The starting design is an antibody Fv modelled against a mostly helical face of an HPt domain-containing protein from Aliivibrio.

Target sequence: MINIEMLDDMFGGDKEITQQLFELYLEENATTGDIILTQYESNDLSALFHTSHTLSGALGNLCEMDILPKIKEIEAAAKTENTPNKETIDTVIEGLNKIKEQMRNHLSS

Starting design: VH: QLQLQESGPGLVKPSETLTLTCTVSGGSDDGNGEAYVWIRQPPGKGLEWIGHILAFEITSYNPSLKSRVTVSVDTSKNQFSLKLNSVAATDTALYYCARSWFDYNKKLKEIWGQGTLVTVSS VL: QSALTQPASVSGSPGQSITISCTGTSSDVRNLDYVSWYQQHPGKAPELMIYKVSKRASGVSDRFSGSKSGNTASLTISGLQAEDEADYYCSSYLPGKIKVFGGGTKLTVL

Predicted starting complex, target first:
């Protein structure tokens, strides 16, 4: 989950900054969970590495701290040409869906 | 250990452009929510915020400087830069770069460079 | 003219508690909900001590605490030590994503 309180702490409660960050994230990443699942199921470890690496950077910038370690596990496994655990993949996909819902709810309020 | 180092000219002529670069080096960066900031301090005076650049290159600037200032980032070089156009004697100051982020314990951390003195003189 | 007013100087003796004030000078009261405090020793860069009124930055001693009441934020230093002698700045956000600093307060330990 995105820690909205930490973003507010950093930017003085400016809601426009948080809204811009969420809009830019969703523009690039709204379907990333589906992409990860497809890459995992096809055993495309090179693509899975690049996707998880890019996602790790984006969520790090947004003060995400709950699923980010699991995304880094996927990245590390894929980087060394090892298949990540299915449980880790499922946890990340579920977490990405919750983050997307969180951001959309914030943007509609 | 994470360190920031300002670099650029110590002397600039009036009406010219000041360009400073901040190099981020050392340490593991285990934090989240990064902001890169420029601040200045005229000799014997207080702190003045210049501006910052955030994730996705979102920028904000001090209104008194906004028409003359640009902050940019080059992540491939672990660097960010300040460009201040049309400098005058009142731009003489110690210029600091800084980086803000949240550490693994969800506490805000902010590291400043040591500062670089820029003198604007004809 | 800063939007944040601080006393020019304060003093205290070792072991005492002292408080430095930071008062908003405009109707932009929102800036006091996100006050930060910085310590600057002579010849050195400022160091973040407190953010969001009362939260300690990473590695900051619990002798430093922050609070606010009305339009005034306060930094309190308990168990004053010689090493606390420095300049202290408050900062906050104004509307439009703009950060400002107070004029600074020189703390002398006598």
């Amino acid at each position: 989950m995105i820690n909205i309180e930490m973003l507010d702490d950093m930017f003085g409660g400016d809601k426009e900054i948080t809204q811009q960050l969420f809009e830019l994230y969703l523009e690039e990443n709204a379907t990333t969970g589906d992409i990860i699942l497809t890459q995992y199921e096809s055993n495309d470890l090179s693509a899975l590495f690049h996707t998880s690496h890019t996602l790790s950077g984006a969520l790090g910038n947004l003060c995400e701290m709950d699923i980010l370690p699991k995304i880094k596990e996927i990245e590390a496994a894929a980087k060394t040409e090892n298949t990540p655990n299915k449980e880790t993949i499922d946890t990340v996909i579920e977490g990405l869906n919750k983050i997307k819902e969180q951001m959309r709810n914030h943007l509609s309020s | 250990q994470l360190q920031l180092q300002e670099s650029g000219p110590g002397l600039v002529k009036p009406s010219e452009t000041l360009t400073l670069t901040c190099t981020v080096s050392g340490g593991s960066d285990d934090g989240n929510g990064e902001a890169y900031v420029w601040i200045r301090q005229p000799p014997g005076k207080g702190l003045e915020w210049i501006g910052h650049i955030l994730a996705f290159e979102i920028t904000s600037y001090n209104p008194s400087l906004k028409s003359r200032v640009t902050v940019s980032v080059d992540t491939s070089k672990n660097q960010f830069s300040l460009k201040l156009n049309s400098v005058a004697a009142t731009d003489t100051a110690l210029y600091y770069c800084a980086r803000s982020w949240f550490d693994y314990n969800k506490k805000l951390k902010e590291i400043w460079g040591q500062g670089t003195l820029v003198t604007v003189s004809s | 003219q800063s939007a944040l007013t601080q006393p020019a100087s304060v003093s205290g003796s070792p072991g005492q508690s002292i408080t430095i004030s930071c008062t908003g000078t405009s109707s932009d009261v929102r800036n006091l909900d996100y006050v930060s405090w910085y310590q600057q020793h002579p010849g050195k860069a400022p160091e973040l001590m407190i953010y969001k009124v009362s939260k300690r930055a990473s590695g900051v001693s619990d002798r430093f605490s922050g609070s606010k009441s009305g339009n005034t934020a306060s930094l309190t230093i308990s168990g004053l030590q010689a090493e606390d002698e420095a300049d202290y700045y408050c900062s906050s956000y104004l509307p439009g994503k703009i950060k400002v600093f107070g004029g600074g307060t020189k703390l002398t330990v006598l």

All structures and outcomes here are computed by a structural model, so they are plausible but untested. Numbering runs sequentially along each chain shown. Binder residues are marked HC (heavy chain) or LC (light chain), and unmarked residues belong to the target.

In CDR-H2, HC Leu54, HC Phe56 and HC Ile58 cover a largely hydrophobic surface that includes Phe11, Ile17, Leu21, Leu24 and Tyr25. CDR-H1 lies beside Gly60, Cys63 and Met65, while CDR-H3 rests on Met6 and Met10. The light chain meets a more acidic region, where LC Lys52 and LC Lys55 form salt bridges with Glu5 and Asp9. This design is the initial template, meaning the best so far, from which each new design is made and against which it is judged.

The first design pairs HC S60T in CDR-H2 with HC K107E in CDR-H3. Neither original residue keeps a steady contact with the target. The pair is predicted to be harmless, and the template stays. The new side chains are equally unengaged, which probably explains why even a charge reversal matters little. Elsewhere, LC Lys97 loses a hydrogen bond to Gln20.

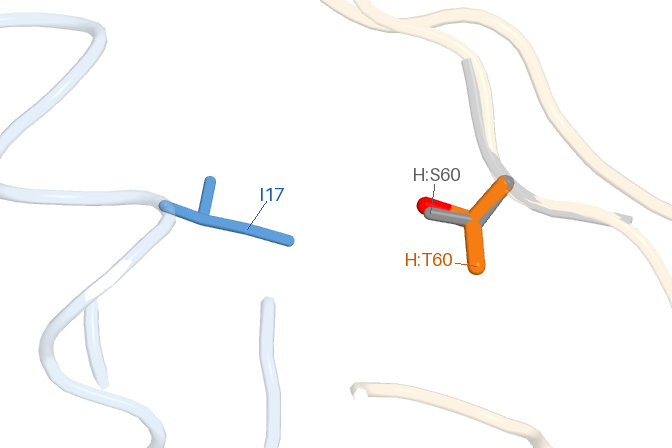
HC S60T is shown near Ile17, with the old side chain in gray, the new one in orange and the target in blue. Throughout, dashed lines are the polar contacts of just the one model drawn; the text goes by what most predictions agree on, which may be fewer bonds.

HC F102Y adds a hydroxyl to the CDR-H3 ring that sits against Met6, Asp9, Met10 and Cys63. The prediction is neutral, so the replacement is not kept. HC Tyr102 holds both methionines but lets go of Asp9 and Cys63, and the light chain gives up some contact with Asp8 and Asp9. A ring lying on the flexible, sulfur-containing methionine side chains may be the essential feature, and either residue supplies it.

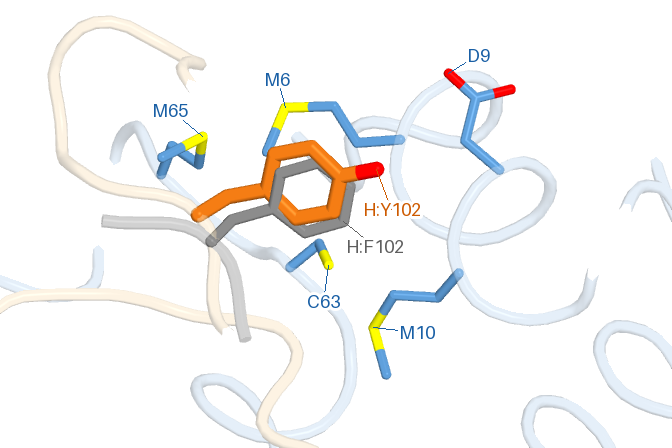
HC F102Y is shown with Met6, Asp9, Met10, Cys63 and Met65.

In CDR-H1, HC E34R reverses the charge of a residue that only grazes Asn61. This is predicted to make no real difference, and the template is unchanged. HC Arg34 merely brushes Met10, while HC Asp29 gains a salt bridge to Lys72 and HC Asn32 loses Met65. Neither charge seems to engage the target closely enough to matter.

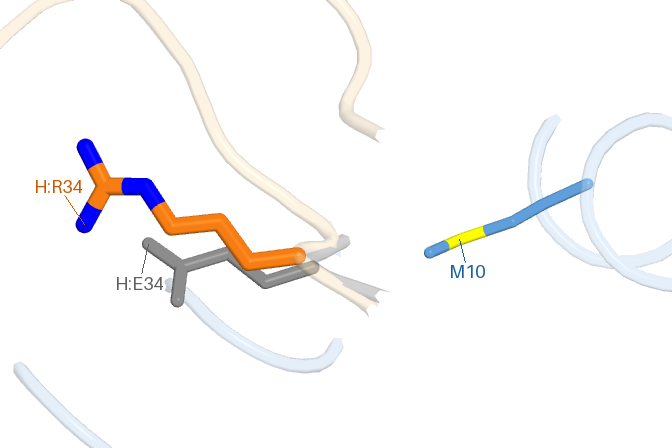
HC E34R is shown beside Met10.

HC F56Y alters the CDR-H2 ring that lies on Leu21, Leu24 and Tyr25. It is predicted to be harmless, though it offers no reason to change the template. HC Tyr56 retains Leu24 and Tyr25 and trades Leu21 for Glu28. Much of the aromatic packing against the helix survives, which likely accounts for the even result.

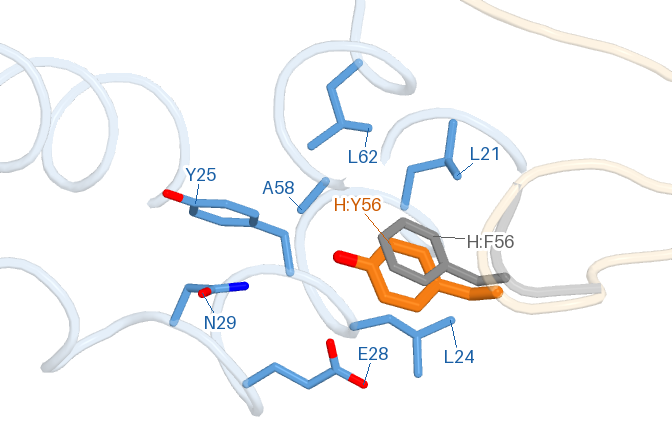
HC F56Y is shown among target residues including Leu21, Leu24, Tyr25 and Glu28.

HC K106D puts a short acid in place of a CDR-H3 lysine that leans on Met6 and Met65. The predicted effect is negligible, and the lysine stays. HC Asp106 reaches only Met6, HC Asn32 loses Gly60 and Met65, and LC Lys97 picks up a salt bridge with Glu16. These shifts may offset one another. The positive charge, which has no acidic partner on the target, appears dispensable.

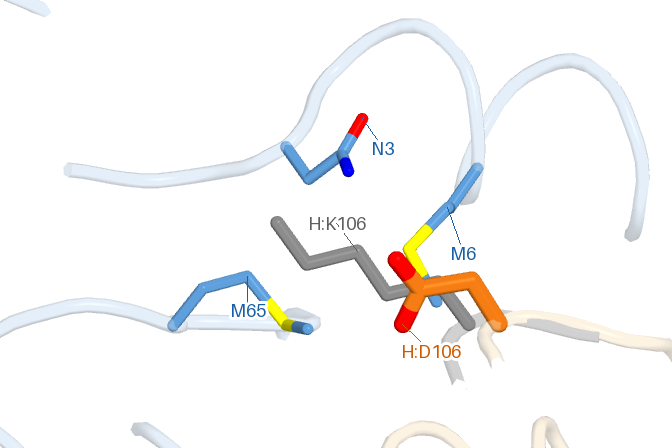
HC K106D is shown with Asn3, Met6 and Met65.

HC F102L exchanges the ring on Met6, Asp9, Met10 and Cys63 for a branched aliphatic side chain. The replacement is predicted to be harmful and is dropped. The complex cannot be placed reliably, so there are no new contacts to interpret. Since tyrosine is tolerated here and leucine is not, the methionine patch probably calls for a broad, flat ring as well as hydrophobicity.

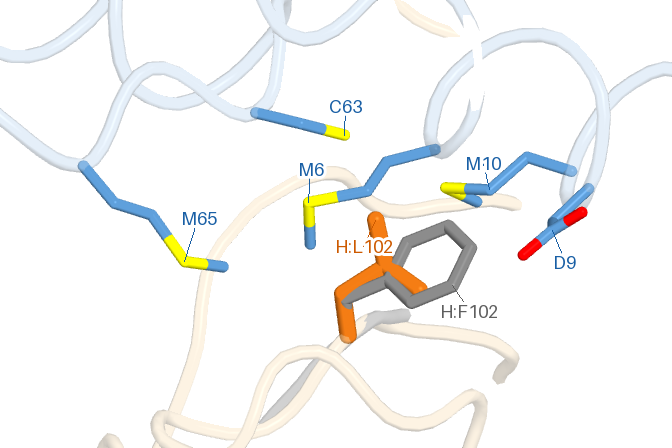
HC F102L is shown with Met6, Asp9, Met10, Cys63 and Met65.

One position along, HC D103V removes the charge from a residue that just skims Met65. The design is predicted to be neither helpful nor harmful and is set aside. HC Val103 also only skims Met65, and LC Tyr34 loses Asp8. A hydrophobic side chain presumably gains little when it sits too far away to be buried against the target.

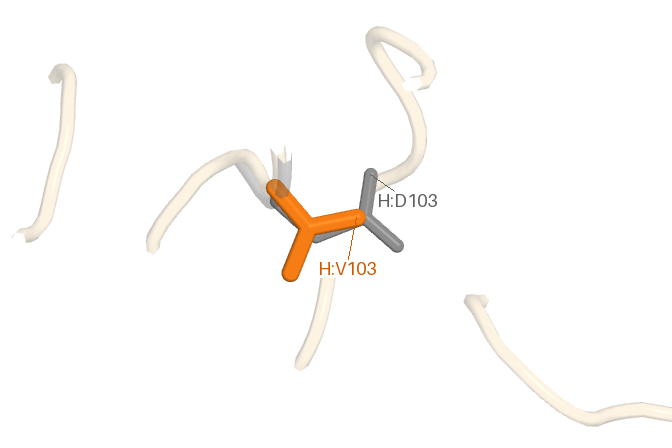
HC D103V is shown with no target residue near enough to draw.

The next design combines HC F56V with LC Y34S. HC Phe56 lies on Leu21, Leu24 and Tyr25, while LC Tyr34, in CDR-L1, covers Asp8, Asp9, Gly12 and Gly13. Together the replacements are predicted to be harmful, and neither is carried forward. No trustworthy binding arrangement emerges. Shrinking both rings plausibly removes packing on separate parts of the site, but the cost cannot be assigned to either one.

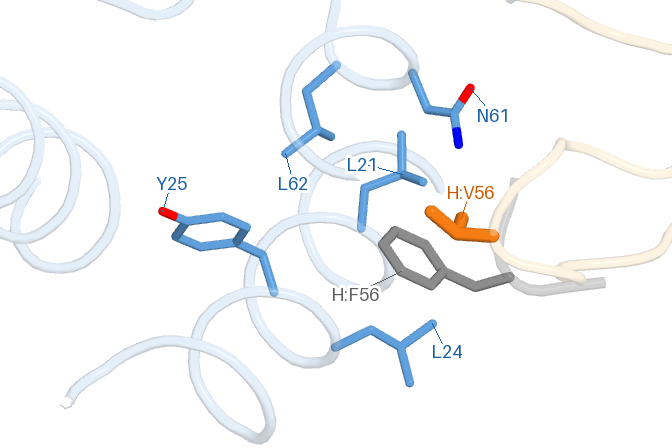
HC F56V is shown with Leu21, Leu24, Tyr25, Asn61 and Leu62.

HC N32G is tried together with LC Y34F. The asparagine touches Gly60, Cys63 and Met65, and the tyrosine covers Asp8, Asp9, Gly12 and Gly13. This combination is predicted to be harmless, leaving the template as it is. LC Phe34 keeps the same partners, suggesting that the ring does the work without its hydroxyl. HC Gly32 is left in only faint contact, so the asparagine may have been contributing little.

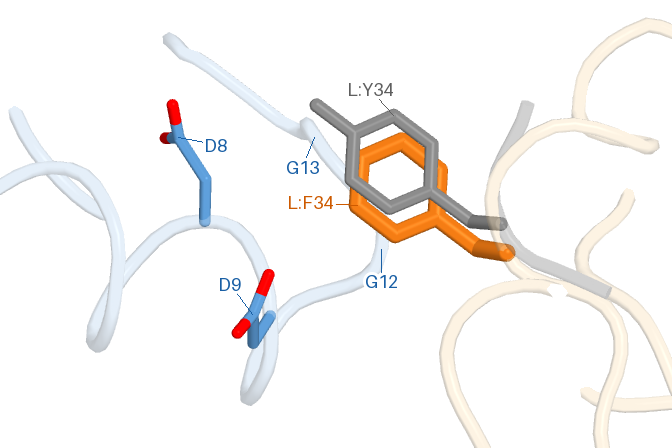
LC Y34F is shown against Asp8, Asp9, Gly12 and Gly13.

HC N32Y places an aromatic side chain where the asparagine meets Gly60, Cys63 and Met65. It is predicted to be very helpful, and this design becomes the template. HC Tyr32 keeps Cys63 and Met65 and extends to Met6 and Leu68. The ring probably fills a hydrophobic patch that asparagine and glycine both leave mostly uncovered. The large gain comes even though HC Phe102 loses Cys63, LC Tyr34 loses Asp8 and LC Lys97 loses its hydrogen bond to Gln20.

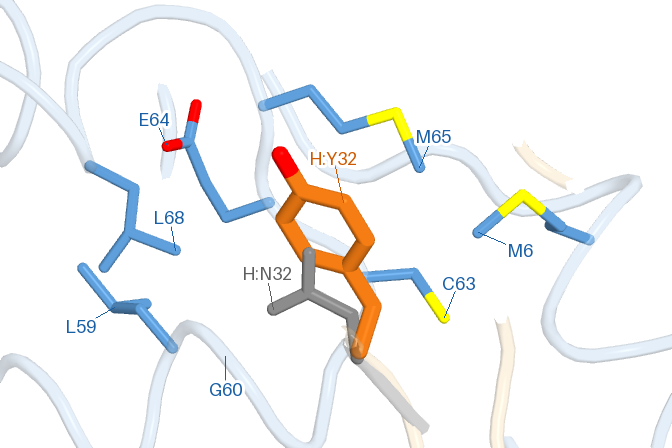
HC N32Y is shown among target residues including Met6, Gly60, Cys63, Met65 and Leu68.

In CDR-L3, LC K97A shortens a lysine that now rests on Asp14 and Ile17. The replacement is predicted to be helpful and joins the template. LC Ala97 sits against Phe11, and both its backbone and that of LC Gly96 hydrogen-bond to Asp14. Farther off, HC Phe56 gains Leu62 and LC Lys55 loses its salt bridge to Asp9. The smaller side chain may let the loop settle where its main chain can meet the target.

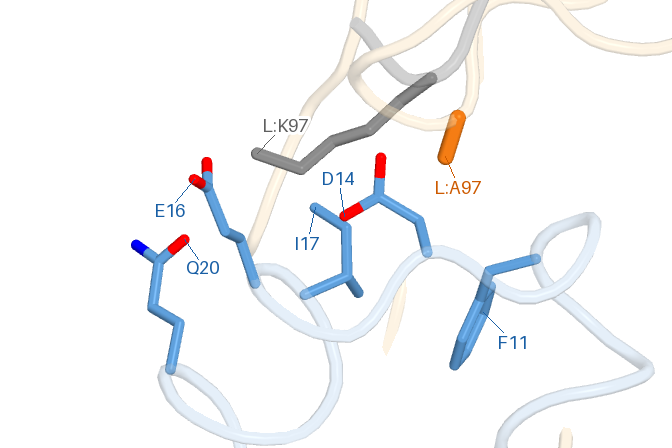
LC K97A is shown with Phe11, Asp14, Glu16, Ile17 and Gln20.

HC G33L adds a side chain to the CDR-H1 glycine whose backbone hydrogen-bonds to the backbone of Gly60. The predicted effect is harmful, so the glycine remains. HC Leu33 preserves that bond and reaches Leu7, Met10, Phe11 and Cys63, and other heavy-chain residues gain contacts too. These contacts do not explain the result. Crowding or backbone strain is possible, since glycine allows conformations that leucine adopts poorly.

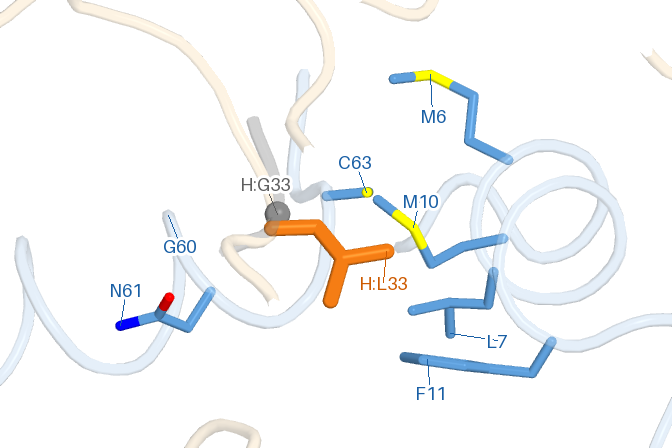
HC G33L is shown among target residues including Leu7, Met10, Phe11, Gly60 and Cys63.

HC Y32S comes paired with HC S100I. The tyrosine contacts Met6, Cys63, Met65 and Leu68, whereas the CDR-H3 serine hardly reaches Met10. The pair is predicted to be harmful and is discarded. HC Ser32 holds only Cys63 and Met65, HC Ile100 stays marginal to Met10, and HC Phe102 regains Cys63. Losing the ring's reach is the likelier cause, given the effect of HC N32Y alone, although a cost from the isoleucine cannot be excluded.

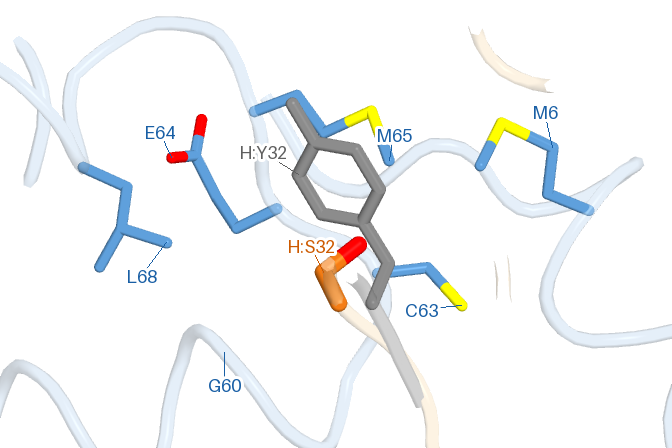
HC Y32S is shown with Met6, Gly60, Cys63, Glu64, Met65 and Leu68.

Another design joins HC S60I to LC G96Y. In this template the serine lightly touches Ile17, and the glycine backbone hydrogen-bonds to Asp14. The replacements are predicted to be harmless but bring no advantage, and neither is kept. HC Ile60 now packs against Ile17, and LC Tyr96 maintains the backbone bond, while LC Ala97 loses its own bond to Asp14. A small hydrophobic gain may be balanced by that loss.

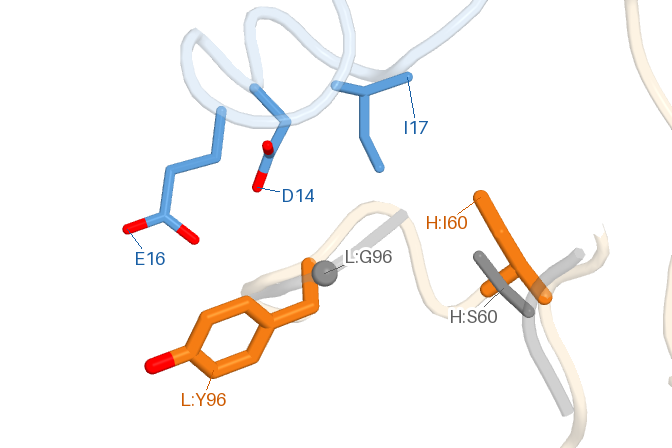
LC G96Y and HC S60I are shown with Asp14, Glu16 and Ile17.

HC F56I substitutes a beta-branched side chain for the ring that now contacts Leu21, Leu24, Tyr25 and Leu62. This is predicted to be harmful, and the phenylalanine is retained. HC Ile56 leaves that whole patch and instead touches Asn61, to which its backbone hydrogen-bonds. HC Ala55 loses Asn61 and HC Ile58 loses Gln20. An aromatic ring seems necessary to span this surface, consistent with the tolerated tyrosine and with the poorer design that carries valine.

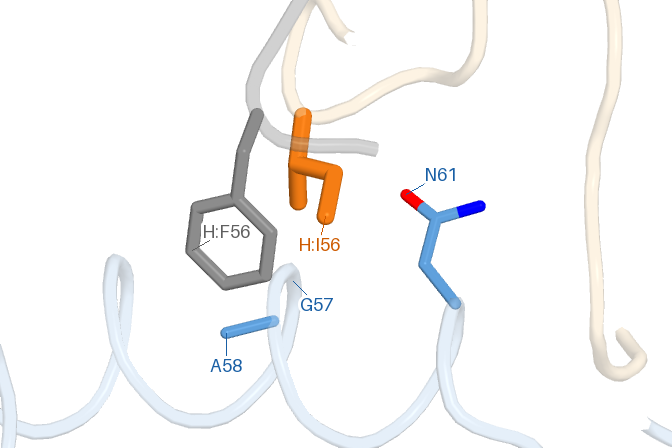
HC F56I is shown near Gly57, Ala58 and Asn61, with the old binder laid onto the new pose.

HC L54I is combined with HC Y104G. The CDR-H2 leucine rests on Phe11, and the CDR-H3 tyrosine makes only glancing contact with Lys72. The design is predicted to be helpful and becomes the template. HC Ile54 keeps Phe11 and adds Leu21, while HC Gly104 just brushes Met65. HC Tyr32 shifts from Met6 toward Gly60 and Glu64, and LC Tyr34 regains Asp8, but HC Phe56 loses Leu62 and LC Ala97 loses its bond to Asp14. Isoleucine may fit the hydrophobic surface better, or glycine may relax CDR-H3, and this design cannot separate the two.

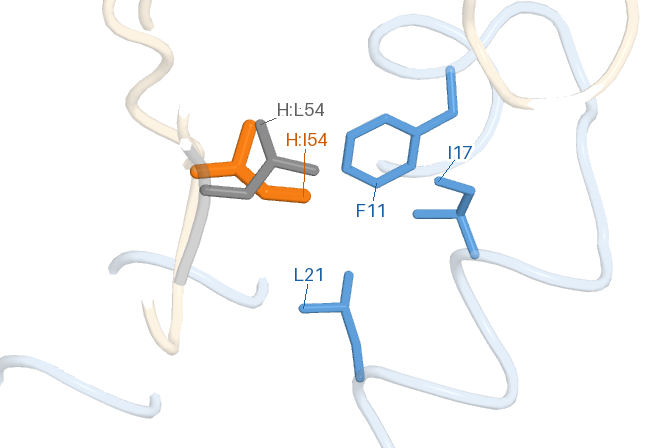
HC L54I is shown with Phe11, Ile17 and Leu21.

This last template is the best design overall. It carries HC N32Y, HC L54I, HC Y104G and LC K97A, is predicted to be far better than the start, and has a confidently modelled interface.

Final design: VH: QLQLQESGPGLVKPSETLTLTCTVSGGSDDGYGEAYVWIRQPPGKGLEWIGHIIAFEITSYNPSLKSRVTVSVDTSKNQFSLKLNSVAATDTALYYCARSWFDGNKKLKEIWGQGTLVTVSS VL: QSALTQPASVSGSPGQSITISCTGTSSDVRNLDYVSWYQQHPGKAPELMIYKVSKRASGVSDRFSGSKSGNTASLTISGLQAEDEADYYCSSYLPGAIKVFGGGTKLTVL

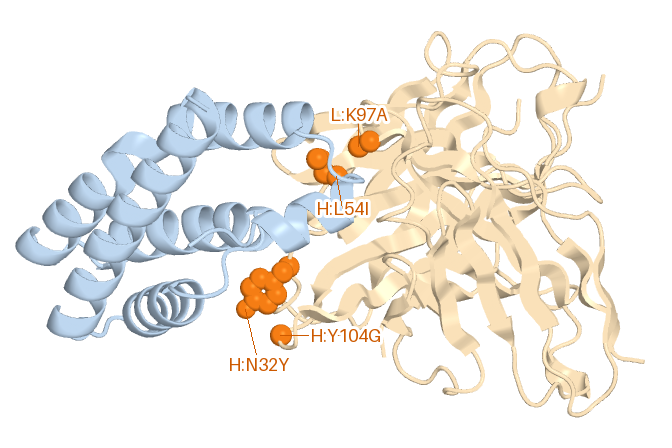
The whole final complex is shown with the target in pale blue, the binder in pale orange and the side chains that differ from the start as orange spheres.

Against this target, the predictions favor aromatic rings on the hydrophobic patches. HC Tyr32 over Met65 and Leu68 gives the largest gain. Phenylalanine or tyrosine suits both HC position 56, against Leu24 and Tyr25, and HC position 102, against Met6 and Met10. Either ring also appears to serve at LC position 34, over Gly12 and Gly13. Aliphatic HC Ile54 and HC Ile58 complete the cover around Leu21, although the benefit of HC Ile54 is seen only alongside HC Gly104.

Small residues are favored where the loops approach closely: glycine at HC position 33, bonded to the Gly60 backbone, and alanine at LC position 97, beside Phe11. The preferred design also keeps polar links from LC Lys52 to Glu5 and Asp9, from LC Tyr93 to the Met10 backbone, and from the LC Gly96 backbone to Asp14. Charge changes at HC positions 34, 103, 106 and 107 offer little. The predictions argue against trading the rings at HC positions 56 and 102 for branched aliphatic side chains, shrinking HC Tyr32, or putting a bulky residue at HC position 33, even when it adds contacts.